Antibody substitutions against a Haloactinopolyspora alba protein

The target is a putative sensory transduction regulator from Haloactinopolyspora alba.

Target sequence: MDADYTVEGGDVYGRWEQGIFQFSDLGERDAEPVLQVHGTWELVLPEDAYPQAALFCNEWNAVNAWPKAYAQIEEVEHVVGIFGETTVDLTAAPTAEQVELVVSQGIGTALLLFDAAAEAFPDARAIE

Starting antibody Fv, numbered sequentially along each chain: VH: EVQLVESGGGLVQPGGSLRLSCAASGFNISNYNIHWVRQAPGKGLEWVGLIEVSNGRTIYDPKFQDRATISADNSKNTAYLQMNSLRAEDTAVYYCAREFMYIIKYWGQGTLVTVSS VL: DIQMTQSPSSLSASVGDRVTITCRASRDLRGMVNWYQQKPGKAPKVLIYYADRVLEGVPSRFSGSGSGTDYTLTISSLQPEDFATYYCLQSVQPPQTFGQGTKVEIK

Predicted complex (target, then binder):
Amino acid sequence: MDADYTVEGGDVYGRWEQGIFQFSDLGERDAEPVLQVHGTWELVLPEDAYPQAALFCNEWNAVNAWPKAYAQIEEVEHVVGIFGETTVDLTAAPTAEQVELVVSQGIGTALLLFDAAAEAFPDARAIE
Amino acid sequence: EVQLVESGGGLVQPGGSLRLSCAASGFNISNYNIHWVRQAPGKGLEWVGLIEVSNGRTIYDPKFQDRATISADNSKNTAYLQMNSLRAEDTAVYYCAREFMYIIKYWGQGTLVTVSS
Amino acid sequence: DIQMTQSPSSLSASVGDRVTITCRASRDLRGMVNWYQQKPGKAPKVLIYYADRVLEGVPSRFSGSGSGTDYTLTISSLQPEDFATYYCLQSVQPPQTFGQGTKVEIK
Repeated sequence: MDADYTVEGGDVYGRWEQGIFQFSDLGERDAEPVLQVHGTWELVLPEDAYPQAALFCNEWNAVNAWPKAYAQIEEVEHVVGIFGETTVDLTAAPTAEQVELVVSQGIGTALLLFDAAAEAFPDARAIE
Repeated sequence: EVQLVESGGGLVQPGGSLRLSCAASGFNISNYNIHWVRQAPGKGLEWVGLIEVSNGRTIYDPKFQDRATISADNSKNTAYLQMNSLRAEDTAVYYCAREFMYIIKYWGQGTLVTVSS
Repeated sequence: DIQMTQSPSSLSASVGDRVTITCRASRDLRGMVNWYQQKPGKAPKVLIYYADRVLEGVPSRFSGSGSGTDYTLTISSLQPEDFATYYCLQSVQPPQTFGQGTKVEIK
């Protein structure tokens, strides 16, 4: 697995074939160690496709354990994005190997979501 | 139309402070990340930092962290860069920019700060 | 900090020439590289994002490529309006860092 995760200040980002992933240690703000793997599909939909995108994400979540899928309107850009997010509480002080597995699963399942989105929305396009 | 306009530049003495404004129109800054980037005359671009306006989180290049503060005022739809302890090497055009999908994409026109005695 | 070494720092080329500008990073960038064009007196404008994606409206003669630590911007047939300075930017992690720039002059 070629995921790169380092603890250096700020979040870490990486590009995969269908999307961009952000890796965050959210616990630095409040309390407990919380890892987030947040995937952004690189394609977007027209703003008026939001109901269909939301339904697609809801159906994904109904049959898949990971990732949490959601759609969001970018009102200024007039587009709809699709996202896949895995958030894990790591209070039990996981090993580096356990962290790597969570990251790999978060990436892998979001890439499957994005493949499904591309099939469901063949008219999706690159950002302008 | 999306637009960012910087202001507050000008002549400042060494050791002084500046506060630059980044007024946004065509979008609500509260939903976006706003970056500050500077460029000394004849030189390259240098990233200063950002604010995630939605939650107030700021991230700085360490070389500025002890003397720079980035903030935002949602009621004025404006982001700010405050810099203290200015030196001659801080002379630059200062840009603000809005991120979209992790891309620093929409830039203002820049405002010139000259640090000179 | 991630060091970004851009080469060449300047070049002169004729209209129609193929121009190649490279960025080398001190660590794997995972494709998180954007390329900017800046004309004198103007703010930078993004041309290429995520290493190889071309923004809508950018002429097709511009392309990006690369992986790992090595990334390239190519102008396949240089035009007079391409006189500018070009920058790469890594957005893998803060502080985001620019290459030092490549000034392209048309001869």

All structures and outcomes here come from computation, not from experiment.

Design 1. Q: Light-chain R53 in CDR-L2 forms a salt bridge with target E42 but lies near the positive R15. What does R53D do?
A: Computed binding is about the same, so the starting design remains the incumbent. Aspartate pairs with target R15 but sits near E42, apparently trading one attraction and repulsion for another.

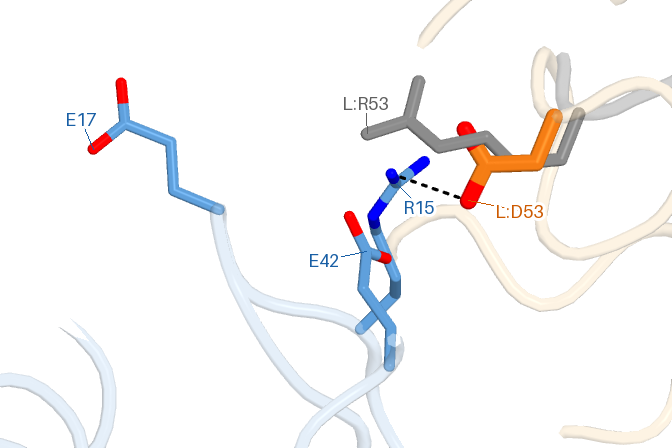
Light-chain R53D, with the old side chain gray, the new one orange, and target R15, E17 and E42 blue. Here and below, any dashes link polar atoms that lie close in one sampled model; a bond that most other predictions lack is treated as absent in the text.

Design 2. Q: Light-chain S91 in CDR-L3 only grazes target Y13. How does S91E fare?
A: It ties with the incumbent in the prediction and is set aside. The longer, charged glutamate still only grazes Y13.

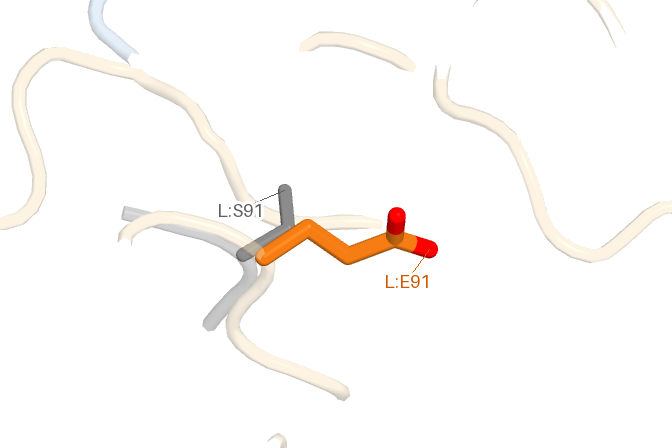
Light-chain S91E, with no target residue close enough to draw.

Design 3. Q: Heavy-chain I59 in CDR-H2 brushes target G10. What follows from I59D?
A: The modelled interface holds level, and isoleucine stays. Aspartate skims target G9 and G10, probably too lightly for its charge to matter.

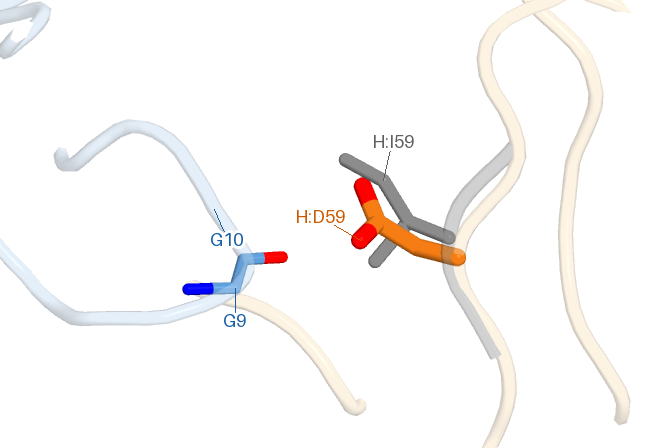
Heavy-chain I59D beside target G9 and G10.

Design 4. Q: Heavy-chain R57 in CDR-H2 forms salt bridges with target D11 and E28. What happens with R57N?
A: Computed binding hardly moves, and the incumbent stands. Asparagine loses the bridges and just reaches target R29. New contacts may compensate: heavy-chain I59 with target G9, and light-chain Y49 and Y50 with target I127 and E42, respectively.

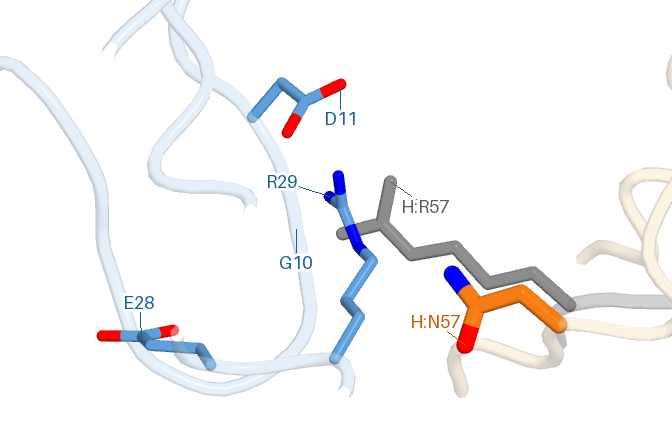
Heavy-chain R57N with target G10, D11, E28 and R29.

Design 5. Q: Heavy-chain F100 in CDR-H3 rests against target E74, E77 and I127. Light-chain R30 in CDR-L1 lies against target G14 and W16 and hydrogen-bonds to the R15 backbone. What does F100L + R30Y do?
A: The pair comes out behind in the prediction and is dropped. Leucine retains only I127. Tyrosine meets target M1, D2 and W16 and keeps the backbone pairing with R15, but loses the side-chain bond to it. Heavy-chain Y102 and Y106 also lose contacts. Either substitution could be responsible.

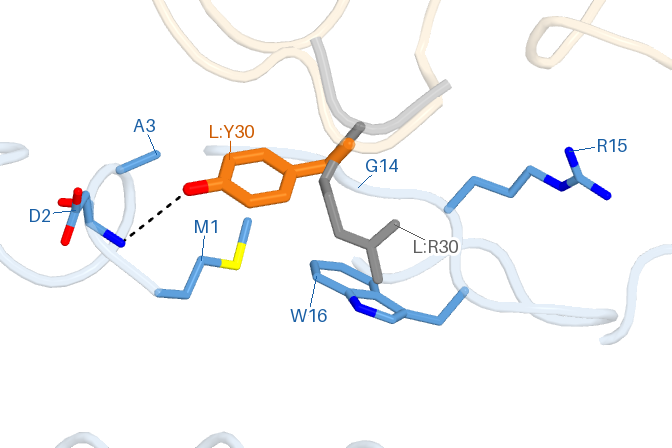
Light-chain R30Y with target M1, D2, G14, R15 and W16.

Design 6. Q: Heavy-chain F100 touches the acidic target residues E74 and E77, as well as I127. How does the positively charged F100R fare?
A: Computed binding goes down sharply, and phenylalanine stays. No reliable pose emerges, so contacts cannot be read. The site may need an aromatic ring more than an opposite charge.

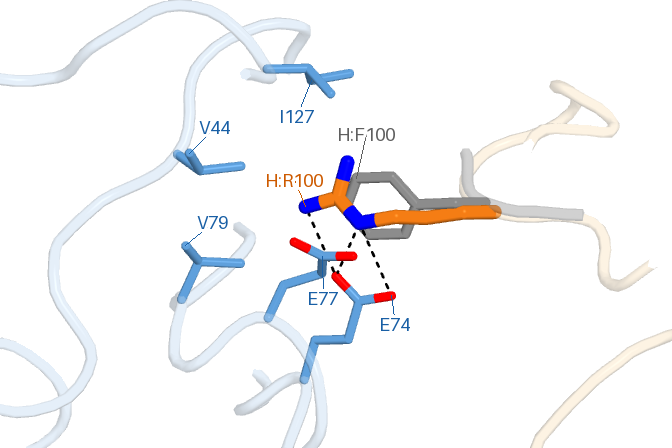
Heavy-chain F100R with target E74, E77 and I127.

Design 7. Q: What happens when heavy-chain R57G removes the side chain that pairs with target D11 and E28?
A: The prediction is essentially unchanged, and the incumbent stays. Glycine makes no lasting contact, while heavy-chain I59 again meets target G9. As with R57N, the bridges seem dispensable, perhaps because water competes for these charges.

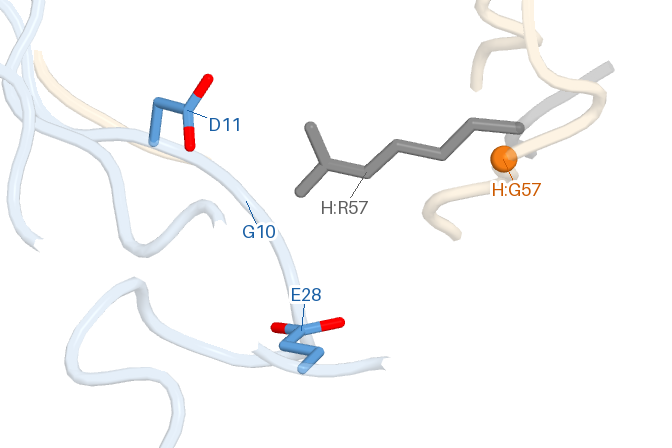
Heavy-chain R57G with target G10, D11 and E28.

Design 8. Q: Light-chain S91 lies at the fringe of target Y13. What does the neutral amide of S91N change?
A: Computed binding stays level, and serine is retained. Asparagine, like glutamate, scarcely reaches Y13, suggesting that these polar groups find no useful partner.

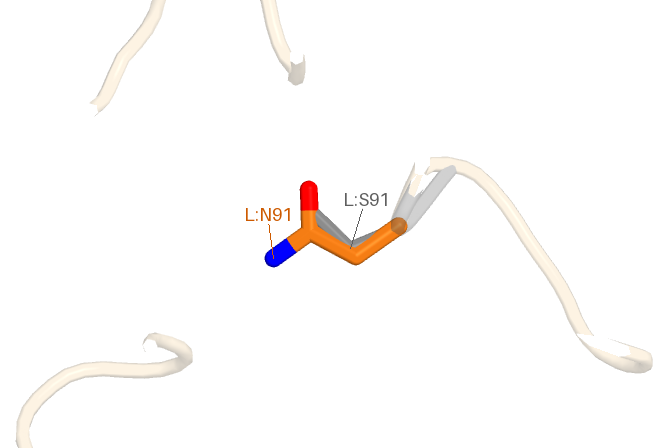
Light-chain S91N, with no target residue near enough to show.

Design 9. Q: Heavy-chain F100 contacts target E74, E77 and I127, while light-chain V92 in CDR-L3 pairs backbone to backbone with target Y13. What comes of F100H + V92P?
A: The design falls far behind in the prediction and is discarded. It has no dependable pose. Histidine is smaller and more polar than phenylalanine, and proline constrains the backbone and lacks an amide hydrogen, so either might be disruptive.

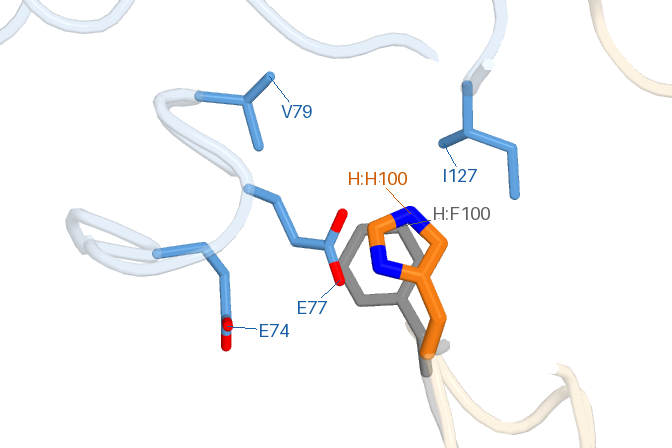
Heavy-chain F100H laid onto the earlier design's pose, with target E74, E77, V79 and I127.

Design 10. Q: Light-chain Y50 in CDR-L2 leans on target R15 and I20, its backbone hydrogen-bonding to R15. What is the effect of Y50E?
A: The modelled interface deteriorates, so tyrosine stays. Glutamate keeps those contacts and adds a salt bridge to R15. However, light-chain R30 loses its side-chain bond to R15, and heavy-chain M101 and Y106 lose packing against target E42 and E77. The ring may help seat the surrounding loops.

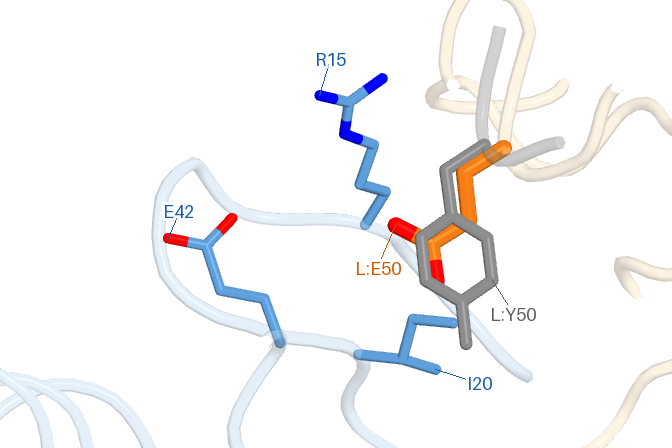
Light-chain Y50E with target R15, I20 and E42.

Design 11. Q: Heavy-chain F100Y adds a hydroxyl to the ring touching target E74, E77 and I127. How does it compare?
A: Computed binding goes up, and this design becomes the incumbent. Tyrosine keeps the same partners, while heavy-chain M101 gains contact with target T40 and light-chain Y50 with target E42. No new hydrogen bond appears, so a closer overall fit is a plausible reason.

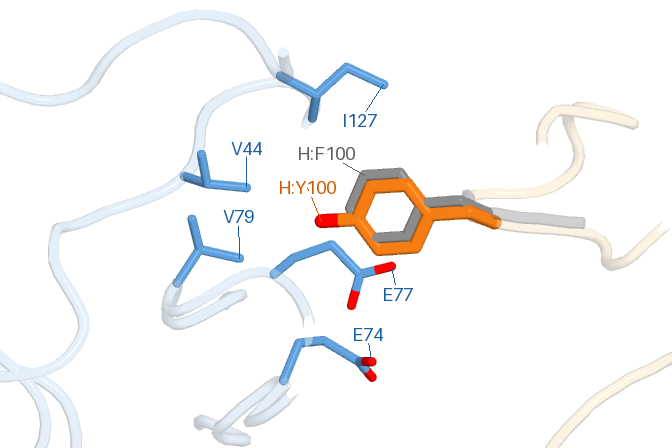
Heavy-chain F100Y with target V44, E74, E77, V79 and I127.

Design 12. Q: Heavy-chain Y100 now meets target E74, E77 and I127, and light-chain V92 bonds to the backbone of target Y13. What does Y100F + V92I do?
A: It comes out behind in the prediction and is not kept. Both positions retain their contacts, but light-chain Y50 loses target E42. Undoing F100Y probably explains the decline, though V92I is not tested alone.

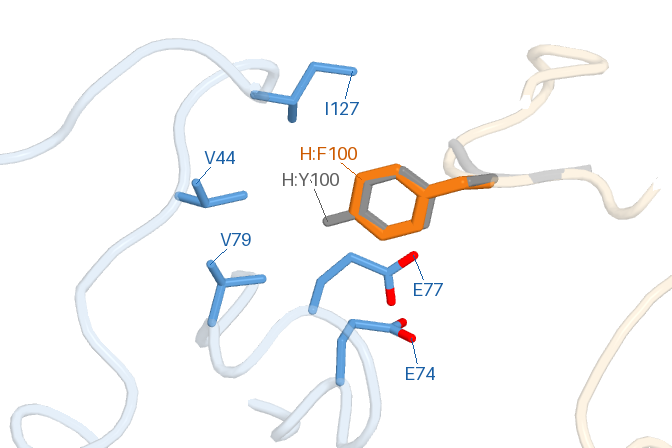
Heavy-chain Y100F with target E74, E77 and I127.

Design 13. Q: Light-chain R30 lies against target W16 and bonds to the R15 backbone through both its own backbone and its side chain. What follows from R30G?
A: The modelled interface deteriorates greatly, and arginine stays. Glycine keeps only the backbone pairing, and light-chain Y50 and L55 also lose contacts. The long side chain likely anchors this region, and glycine's flexibility may loosen the loop.

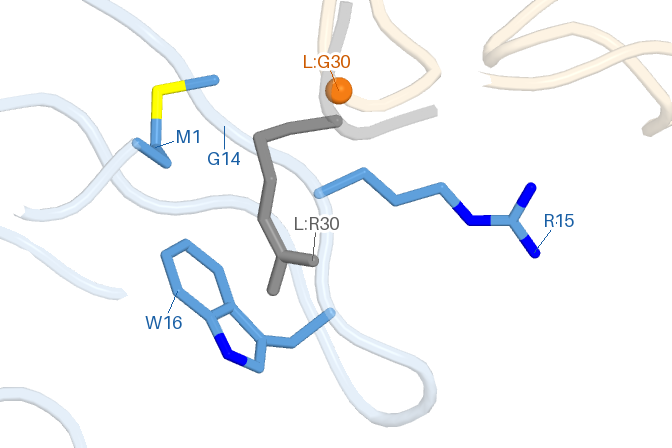
Light-chain R30G with target M1, G14, R15 and W16.

Design 14. Q: Light-chain framework residue Y49 rests on target I127, and light-chain S91 brushes target Y13. How does Y49S + S91M fare?
A: Computed binding goes down steeply, and neither is adopted. No trustworthy pose is available to explain why. Serine may leave I127 less covered, or methionine may crowd its neighbours.

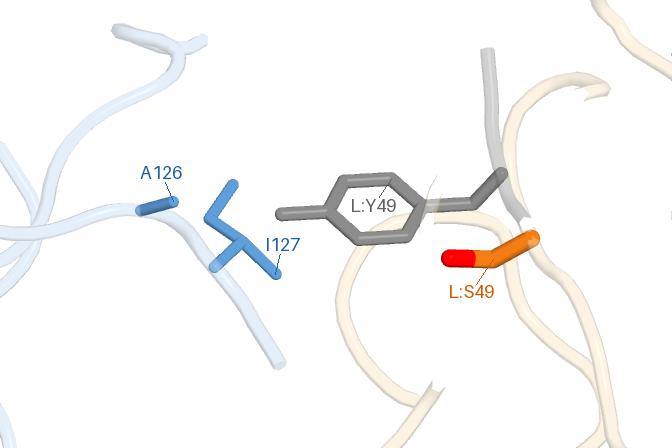
Light-chain Y49S beside target A126 and I127.

Design 15. Q: Heavy-chain Y100 and light-chain Y49 both touch target I127, with Y100 also meeting E74 and E77. What if Y100F + Y49F removes both hydroxyls?
A: The design trails in the prediction, so both tyrosines stay. The rings keep their partners and heavy-chain Y32 gains packing against target E74, but heavy-chain M101 loses target T40 and E42, and light-chain L55 loses I127. The reversion at 100 is again a likely contributor, while Y49F's share is unknown.

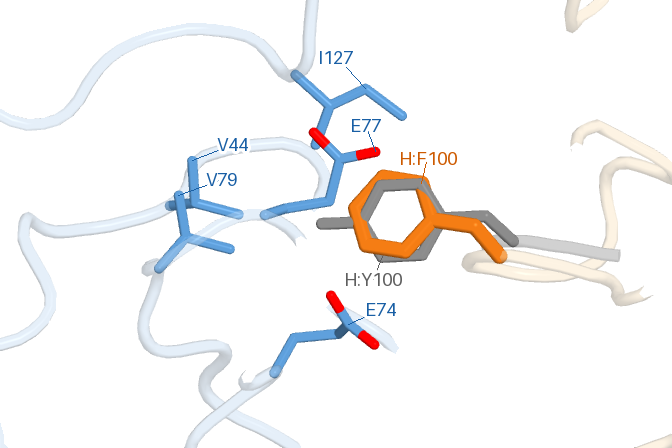
Heavy-chain Y100F among target V44, E74, E77, V79 and I127.

Design 16. Q: Heavy-chain Y102 in CDR-H3 sits against target Y13 and I20 and hydrogen-bonds to Q22, H38 and T40. Light-chain V92 pairs with the backbone of target Y13. What does Y102F + V92Q do?
A: The modelled interface improves, and both substitutions join the incumbent. Phenylalanine gives up the hydrogen bonds but nestles against Y13, I20 and T40. Glutamine keeps the backbone pairing and adds a side-chain bond to the Y13 backbone. Elsewhere, heavy-chain Y32 gains packing against target E74, and light-chain L55 loses target I127. Nonpolar packing or the added bond could explain the gain, and neither is isolated.

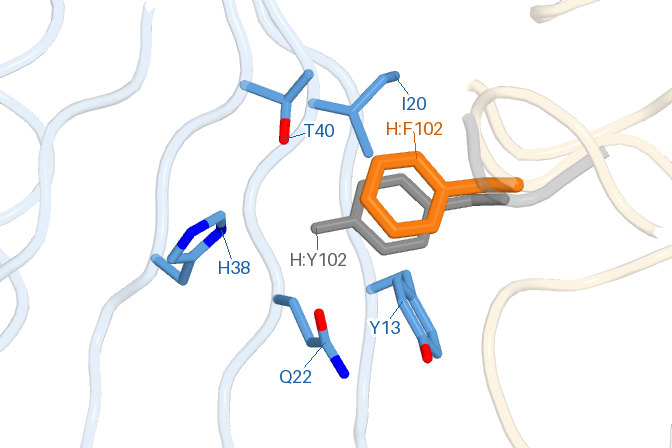
Heavy-chain Y102F with target Y13, I20, Q22, H38 and T40.

The best design carries heavy-chain F100Y + Y102F and light-chain V92Q. It comes out far ahead of the start in the prediction, with a confidently modelled interface.

Final sequence: VH: EVQLVESGGGLVQPGGSLRLSCAASGFNISNYNIHWVRQAPGKGLEWVGLIEVSNGRTIYDPKFQDRATISADNSKNTAYLQMNSLRAEDTAVYYCAREYMFIIKYWGQGTLVTVSS VL: DIQMTQSPSSLSASVGDRVTITCRASRDLRGMVNWYQQKPGKAPKVLIYYADRVLEGVPSRFSGSGSGTDYTLTISSLQPEDFATYYCLQSQQPPQTFGQGTKVEIK

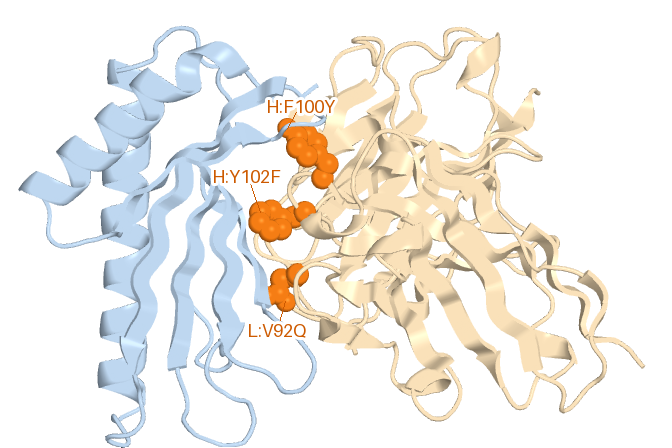
The final complex, with the target pale blue, the binder pale orange and side chains that differ from the start as orange spheres.

Against this target, the predictions favor aromatic residues in CDR-H3. Tyrosine does best at heavy-chain 100, against target E77 and I127. Phenylalanine at heavy-chain 102 covers target Y13, I20 and T40, and is favored together with glutamine at light-chain 92, which bonds to the Y13 backbone. They also favor keeping light-chain R30 along target G14 to W16, light-chain Y50 against target R15 and I20, and, less certainly, a ring at light-chain 49.

The substitutions tried alone at heavy-chain 57 and 59 and light-chain 53 and 91 make little computed difference. The predictions argue against removing the side chain at light-chain 30, and against trading the rings at heavy-chain 100 or light-chain 50 for charged residues, even where the target offers an opposite charge.